# Shaping an antibody interface on a polyketide cyclase

A tryptophan in a surface loop was the most distinctive residue of this site on a polyketide cyclase from Actinomycetota. The binder was an antibody Fv, with its heavy chain (HC) and light chain (LC) each numbered sequentially. All structures and binding effects described here were predicted by models, and none was measured.

Target sequence: MARYVTTIPSSKTPAEAFAYMADLRNFSEWDRNIIKVEQIEGNGPGLNTVFDITVRGMGGKPSVLRYKTVEFDEHTNILVKGRNTLFTSIDRVTVVPTATGCDVTYDAILTANWIVAPMNLVLGAVFNKVGNAATKGLRRVLA

Starting Fv: VH: QITLKESGPTLVKPTQTLTLTCTFSGFSLSDGLVVDSWIRQPPGKALEWLALITFGDSKYNNPSLKSRLTVTKDTSKNQVVLTMTNMDPVDTATYYCARMNAFYPFLYWGQGTLVTVSS VL: DIQMTQSPSSLSTSVGDRVTITCRASQGIDEDLAWYQQKPGKAPKLLIYEATSLLSGVASRFSGSGSGTDFTFTISSLQPEDVATYFCQQDYSPPITFGQGTKLEIK

Computed backbone of the complex, before any changes:
């Protein structure tokens, strides 16, 4: 119900940018709200792999979110699904070659689950703030 | 930390209306997106979810109990109230209040109160 | 309504044994499954959320696995304090539903 899309030009090759983004353990390097990432299923990035992502919660209490890679097209496309009790996050990373490297697009959808479905009407403003901060981090690490 | 306590009658006659109150204390600011539920457990049987009320005052009842259930919240008193009409002996159970948040399902539970429905 | 069916309904085994309890949903619920422990006269206690996530402070001998319709709860080495009834629960769609429970005892 809320969507944030950002495209980051990178001087990395498509393979390098894809490998960096496909490994969710790298997410703490560019998203300030992520404390750590632990892989709990599979070995390295890939289809059906599962990562627990510890995020900084309100009030300073960390919480764990479960992310599963549900699409994995090497060097071009990753789709990950993150969830908790009240929200579902669907994040797509695509990599398109350019003359000087590649363009990396991060396309994130946040949906309030059935218990809190009315929140879907107001998520846009909050999600834009989070997305803008993440975009700054992505520009730094994909430079 | 956060505690929940159910209060109300322990003995109710058939056809009467049951009113139970859940009182919360020890709030954490990290639990701002909270959802409070009533759940019951007949002796020796499975848990049955009854109703919930969200931080945003949205309400959902278990359709199996139709319009018998009303849930309300008084944030100034830190209370959630369940009203259940037309009580029957099959409604004899331990009644719990429980809280979930954005990250966890029912993390916090009250101790429960046994409500017996008999003539 | 999504029915949650647990197996077995009761289990008696020895300290140190591996315990396995299964939960089957009547339709796909992704990973929206929790496991609870309930001791006699007490409220349930959350152990595992989102099928496999161990709640902070819960002993590492407890684990969960599965997705979709078939879920497994495991105690790697049973301890005396683990005697309880264990329930699964889904919140994928309303109404929220629980499994009928598995009573665990020590021989």
């Amino acid at each position: 119900m809320a969507r944030y899309v950002t495209t980051i030009p990178s001087s990395k090759t498509p393979a390098e940018a894809f490998a960096y983004m496909a490994d969710l353990r790298n997410f703490s390097e560019w998203d300030r709200n992520i404390i750590k990432v632990e892989q709990i299923e599979g070995n390295g990035p890939g289809l059906n792999t599962v990562f627990d992502i510890t995020v900084r919660g309100m009030g300073g209490k960390p919480s764990v979110l479960r992310y599963k890679t549900v699409e994995f097209d090497e060097h071009t496309n990753i789709l990950v699904k993150g969830r908790n009790t009240l929200f579902t996050s669907i994040d797509r990373v695509t990599v398109v070659p350019t003359a000087t490297g590649c363009d990396v697009t991060y396309d994130a959808i946040l949906t309030a689950n059935w218990i809190v479905a009315p929140m879907n009407l107001v998520l846009g403003a909050v999600f834009n703030k989070v997305g803008n901060a993440a975009t700054k981090g992505l520009r730094r690490v994909l430079a | 930390q956060i505690t929940l306590k159910e209060s109300g009658p322990t003995l109710v006659k058939p056809t009467q209306t049951l009113t139970l109150t859940c009182t919360f204390s020890g709030f954490s600011l990290s639990d701002g997106l909270v959802v409070d539920s009533w759940i019951r457990q007949p002796p020796g049987k499975a848990l049955e979810w009854l109703a919930l009320i969200t931080f945003g005052d949205s309400k959902y009842n278990n359709p199996s109990l139709k319009s018998r259930l009303t849930v309300t919240k008084d944030t100034s008193k830190n209370q959630v109230v369940l009203t259940m009409t037309n009580m029957d002996p099959v409604d004899t159970a331990t009644y719990y209040c429980a809280r979930m948040n954005a990250f966890y399902p029912f993390l916090y539970w009250g101790q429960g109160t046994l409500v017996t429905v008999s003539s | 309504d999504i029915q949650m069916t647990q197996s077995p309904s009761s289990l008696s085994t020895s300290v140190g044994d591996r315990v396995t309890i299964t939960c089957r949903a009547s339709q796909g619920i992704d990973e929206d499954l929790a496991w609870y422990q309930q001791k006699p006269g007490k409220a349930p206690k959350l152990l595992i959320y989102e099928a496999t996530s161990l709640l902070s402070g819960v002993a590492s001998r407890f684990s969960g696995s599965g997705s979709g319709t078939d879920f497994t709860f495991t105690i790697s080495s049973l301890q005396p304090e683990d005697v309880a009834t264990y329930f699964c629960q889904q919140d994928y769609s309303p109404p929220i539903t629980f499994g009928q429970g598995t009573k665990l005892e020590i021989k």

Target W114 lay among HC L52, HC Y60, LC P94 and LC I96. CDR-H3 ran along the target's N84–F87 loop, while the LC faced target R66 and R83. Each round was compared with the template, meaning the best design up to that point.

## Around target R66, W114 and I115

Round 1, LC S53→R + LC I96→V, left predicted affinity about level. The arginine replaced a hydrogen bond to target R66 with packing, at the price of bringing like charges together. The valine still touched target W114, and LC D30 lost its salt bridge to target K81. The starting design remained the template.

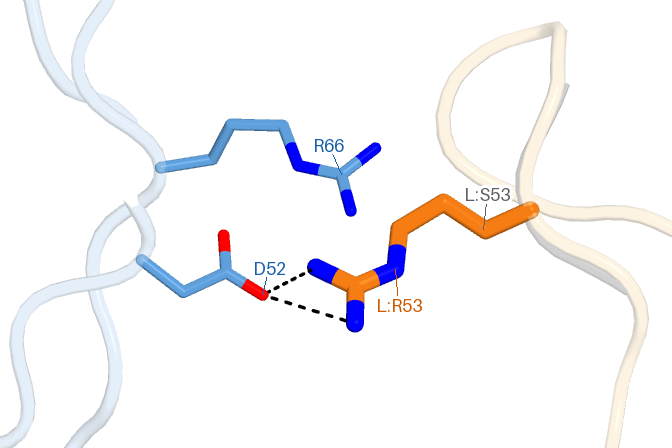
LC S53→R near target D52 and R66, with the old side chain gray, the new one orange and target residues blue. Dashes in these pictures mark polar contacts in a single prediction; the text follows the consensus of the predictions, so the two can differ.

With HC S30→R + HC Y60→G in round 2, predicted affinity fell, and neither mutation was kept. The serine had only grazed target M58, whereas the tyrosine had lain against target W114 and hydrogen-bonded to its backbone. Losing that ring was a plausible cause, but the paired variant could not be placed reliably.

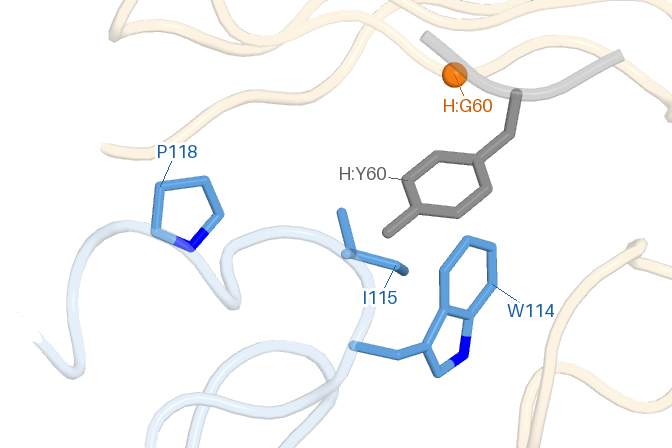
HC Y60→G beside target W114, I115 and P118.

Round 3, HC V35→K + LC T52→F, brought a large predicted loss and was discarded. The valine had rested on target I115, and the threonine had hydrogen-bonded to target R66. No dependable structure emerged, though burying a charge beside an isoleucine or removing the hydroxyl could each have been costly.

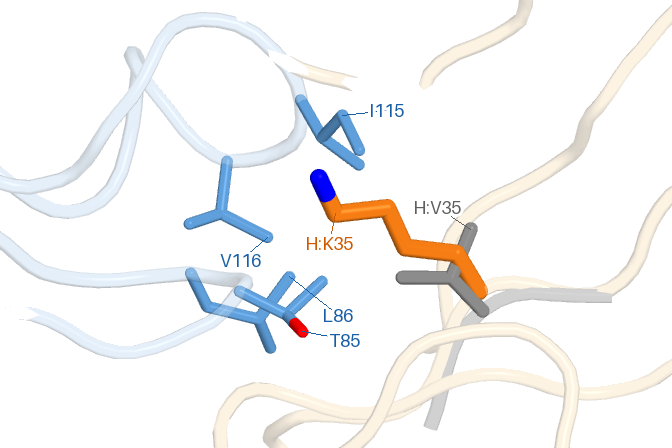
HC V35→K, overlaid on the template's pose, with target T85, L86, I115 and V116.

## CDR-H3 along the T85 loop

HC S30→D + HC Y104→S made little predicted difference in round 4, so the template stood. The aspartate found no lasting partner. Where the tyrosine had skimmed target S63 and T85, the serine's backbone hydrogen-bonded to T85, but LC D30 lost its salt bridge to target R83.

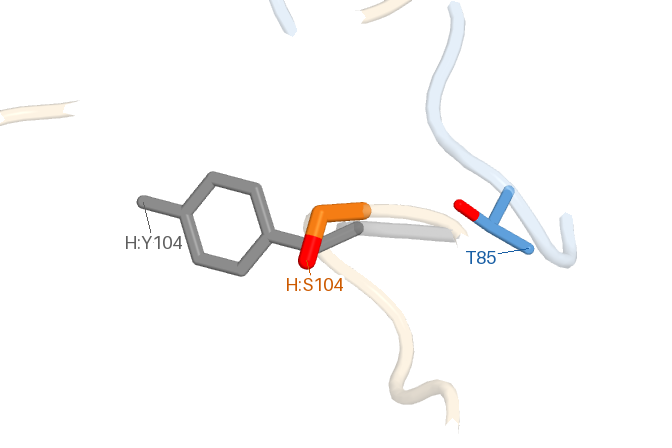
HC Y104→S next to target T85.

In round 5, HC M100→G + HC Y104→E sent predicted affinity sharply down, and the pair was dropped. The methionine had packed against target T85 and I115, while the tyrosine had made only glancing contact. Glycine may have left a cavity and loosened the loop, but the pose was uncertain and the glutamate could also have contributed.

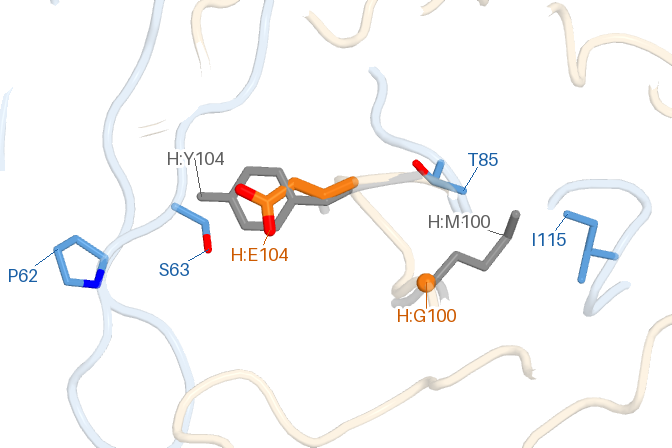
HC M100→G + HC Y104→E, overlaid on the template's pose, with target P62, S63, T85 and I115.

Round 6 tested HC N101→S, and predicted affinity held steady. Both small polar residues only brushed target T85 and L86, suggesting that little depended on the amide. HC F103 slipped off target S63, and the template was unchanged.

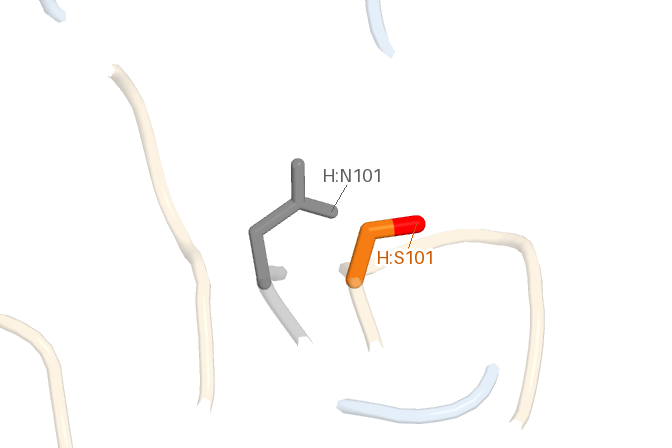
HC N101→S, with no target residue close enough to be drawn.

The prediction for round 7, HC S30→D + HC F103→Y, was essentially flat, and neither mutation was retained. The ring stayed on target S63 and exchanged L65 for V64, without a hydrogen bond for its new hydroxyl. The aspartate again went unpartnered, while LC D30 lost its salt bridges to target K81 and R83.

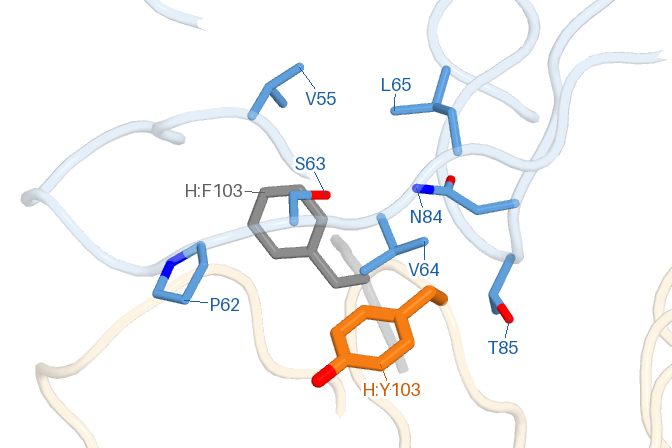
HC F103→Y among target P62, S63, V64, L65, N84 and T85.

## The HC loops at target M119 and S63

Round 8, HC G56→F + LC Y92→D, produced a predicted gain and became the template. Glycine had made no stable contact, but phenylalanine covered target V116, P118 and M119, taking over V116 from HC F55. LC position 92 stayed at the fringe of target W114. Covering the hydrophobic patch was the likelier explanation, although neither mutation was tested alone.

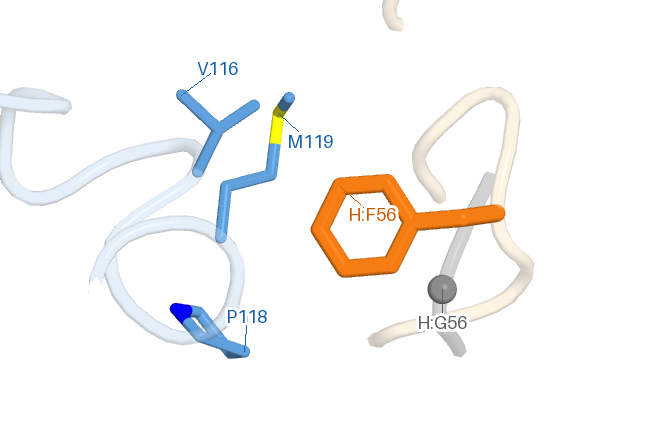
HC G56→F against target V116, P118 and M119.

After HC N101→D + HC A102→S in round 9, predicted affinity rose, and both were carried forward. The aspartate's backbone hydrogen-bonded to target T85. The serine preserved alanine's backbone bonds to target N84 and T85 and its packing on L86, while adding a hydrogen bond to target S63. Together they probably anchored the loop better on this polar surface.

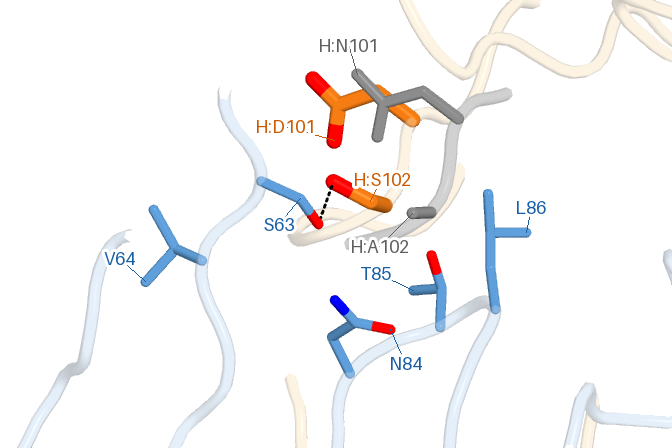
HC N101→D + HC A102→S with target S63, V64, N84, T85 and L86.

HC F56→Y + LC S53→D gave a predicted loss in round 10 and was set aside. The tyrosine kept the hydrophobic packing and bonded to the backbone of target V116, and the aspartate turned a hydrogen bond with target R66 into a salt bridge. These apparently favorable contacts did not explain the result.

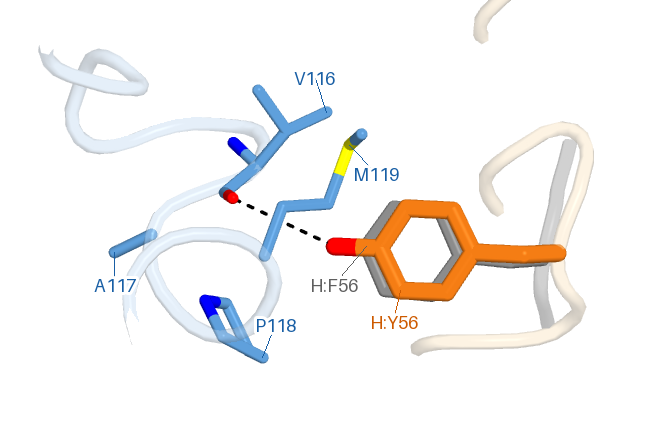
HC F56→Y beside target V116, A117, P118 and M119.

In round 11, HC F55→L lowered predicted affinity, so the phenylalanine stayed. Leucine lost the contact with target M119. HC F56 also came away from target V116 and P118, and HC M100 from target I115, although HC L33 gained some packing. The ring may therefore have helped position its neighbors as well as touching the target.

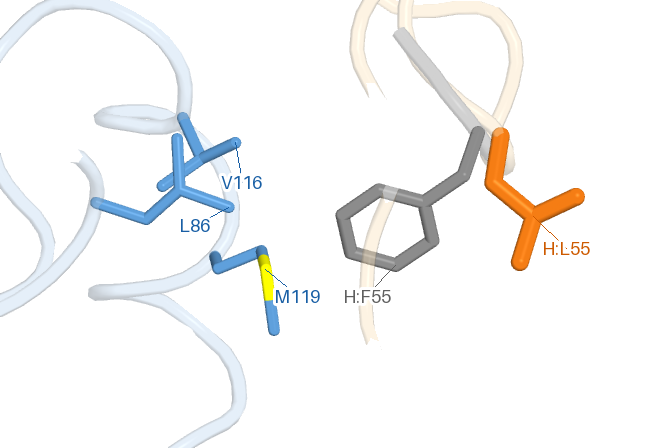
HC F55→L near target L86, V116 and M119.

## The LC loops at target W114 and R83

Round 12, LC S93→F, scarcely moved predicted affinity and was not adopted. Like the serine, the phenylalanine only grazed target W114, so its extra bulk bought no real packing.

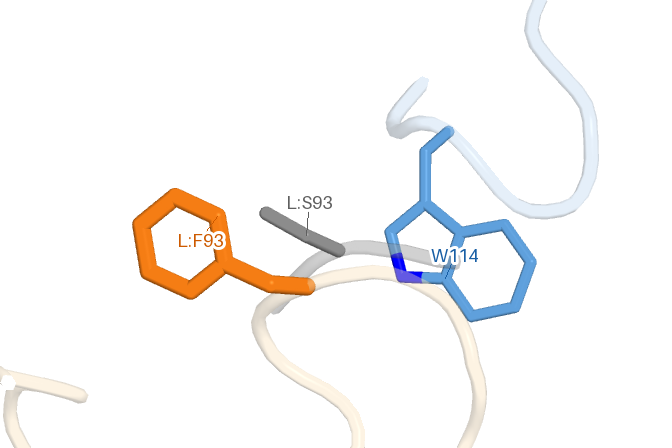
LC S93→F near target W114.

With LC E31→Q in round 13, predicted affinity was about the same, and the template stood. The glutamate's salt bridge to target R83 disappeared, as did a backbone hydrogen bond from HC S102 to target T85. The charge pair seemed dispensable, as is common where water competes for both partners.

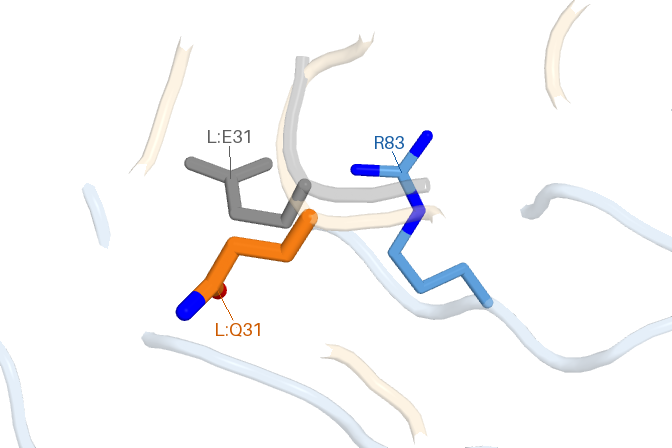
LC E31→Q beside target R83.

LC D91→W raised predicted affinity in round 14 and joined the template. The backbone hydrogen bond to target W114 survived, and the indole added packing against target T85. This lone mutation suggested that a broad, largely nonpolar side chain suited the space better than a short carboxylate.

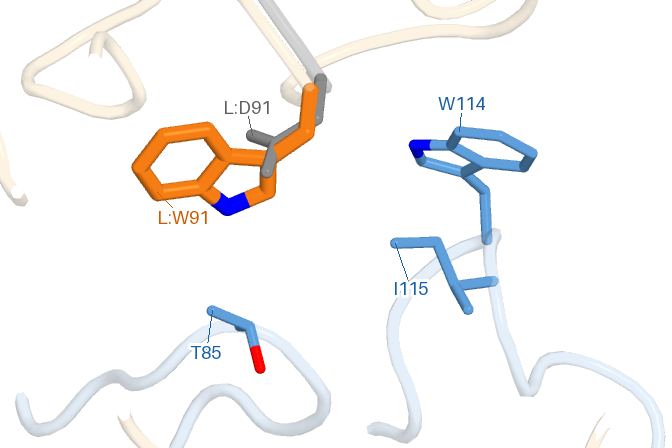
LC D91→W with target T85, W114 and I115.

## CDR-H3 beside the K61–V64 strand

Round 15, HC Y104→D, led to a predicted loss and was not kept. Both residues made only marginal contact with target T85. Among shifts elsewhere, LC D92 replaced LC E31 in a salt bridge to target R83. The contacts offered no clear cause, though a poorly accommodated negative charge would also fit the earlier serine and glutamate variants.

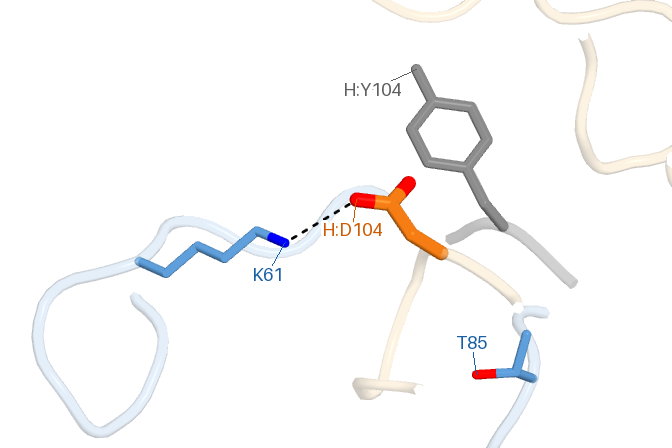
HC Y104→D near target K61 and T85.

For HC F103→N in round 16, the result was a predicted gain, and the template was updated. The ring had leaned on target V64, whereas the amide hydrogen-bonded to the backbone of target P62 and V64. HC L33 also gained packing on target M58 and F87. A short polar group apparently satisfied this strand's backbone in a way that neither phenylalanine nor tyrosine had.

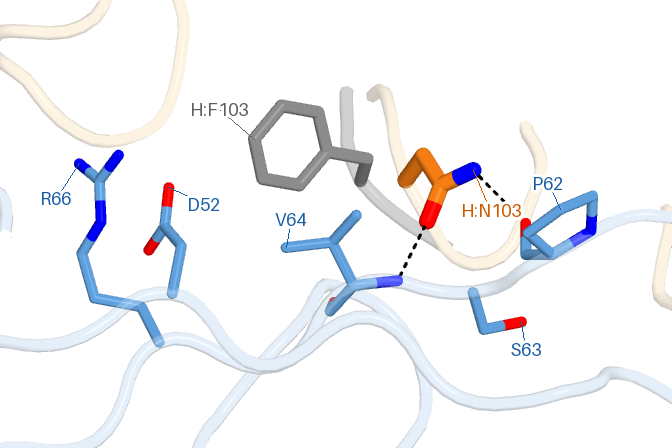
HC F103→N among target D52, P62, S63, V64 and R66.

Round 17 combined HC D101→Y + LC I96→W, and predicted affinity fell steeply, leaving the template in place. The aspartate's backbone had bonded to target T85, and the isoleucine had supported target W114. Both positions had tolerated smaller residues, so crowding was plausible, but there was no trustworthy pose to confirm it.

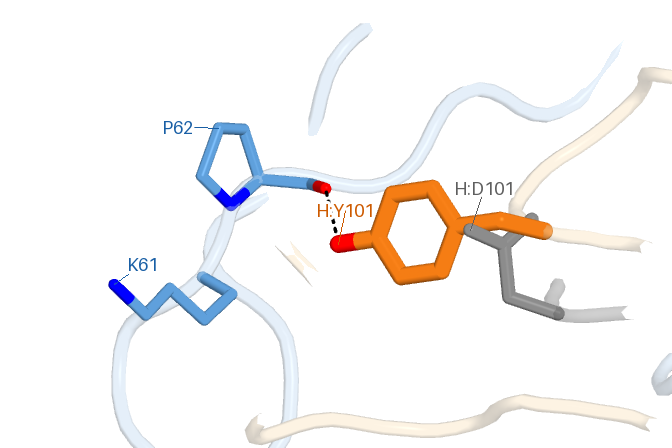
HC D101→Y near target K61 and P62.

## The assembled interface

The best design came from round 16 and carried HC G56→F + HC N101→D + HC A102→S + HC F103→N + LC D91→W + LC Y92→D. It showed a large predicted gain over the start, and its interface was modelled with confidence.

Final Fv: VH: QITLKESGPTLVKPTQTLTLTCTFSGFSLSDGLVVDSWIRQPPGKALEWLALITFFDSKYNNPSLKSRLTVTKDTSKNQVVLTMTNMDPVDTATYYCARMDSNYPFLYWGQGTLVTVSS VL: DIQMTQSPSSLSTSVGDRVTITCRASQGIDEDLAWYQQKPGKAPKLLIYEATSLLSGVASRFSGSGSGTDFTFTISSLQPEDVATYFCQQWDSPPITFGQGTKLEIK

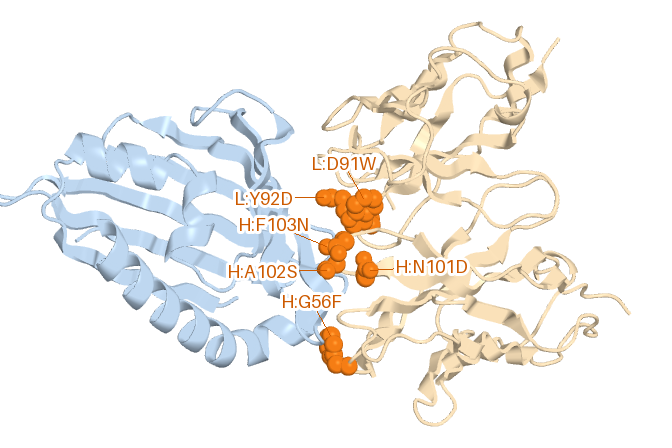
The final complex, with the target pale blue, the binder pale orange and side chains that differ from the start as orange spheres.

## What this target wanted from a binder

The predictions favored hydrophobic cover from target W114 to M119. Phenylalanines at HC 55 and 56 met the M119 end, HC V35, L52 and M100 met target I115, and HC Y60, LC P94 and LC I96 flanked target W114. Tryptophan at LC 91 linked that loop to target T85.

Along target P62–V64 and N84–T85, they favored short polar residues at HC 101–103, hydrogen-bonding through both backbone and side chains. Salt bridges to target R66 and R83 were a poor guide to predicted affinity.

The clearest changes to avoid were leucine at HC 55 and aspartate at HC 104. With less certainty, paired mutations also argued against lysine at HC 35, glycine at HC 60 or 100, tyrosine at HC 56 together with aspartate at LC 53, and bulky aromatics at HC 101 and LC 96.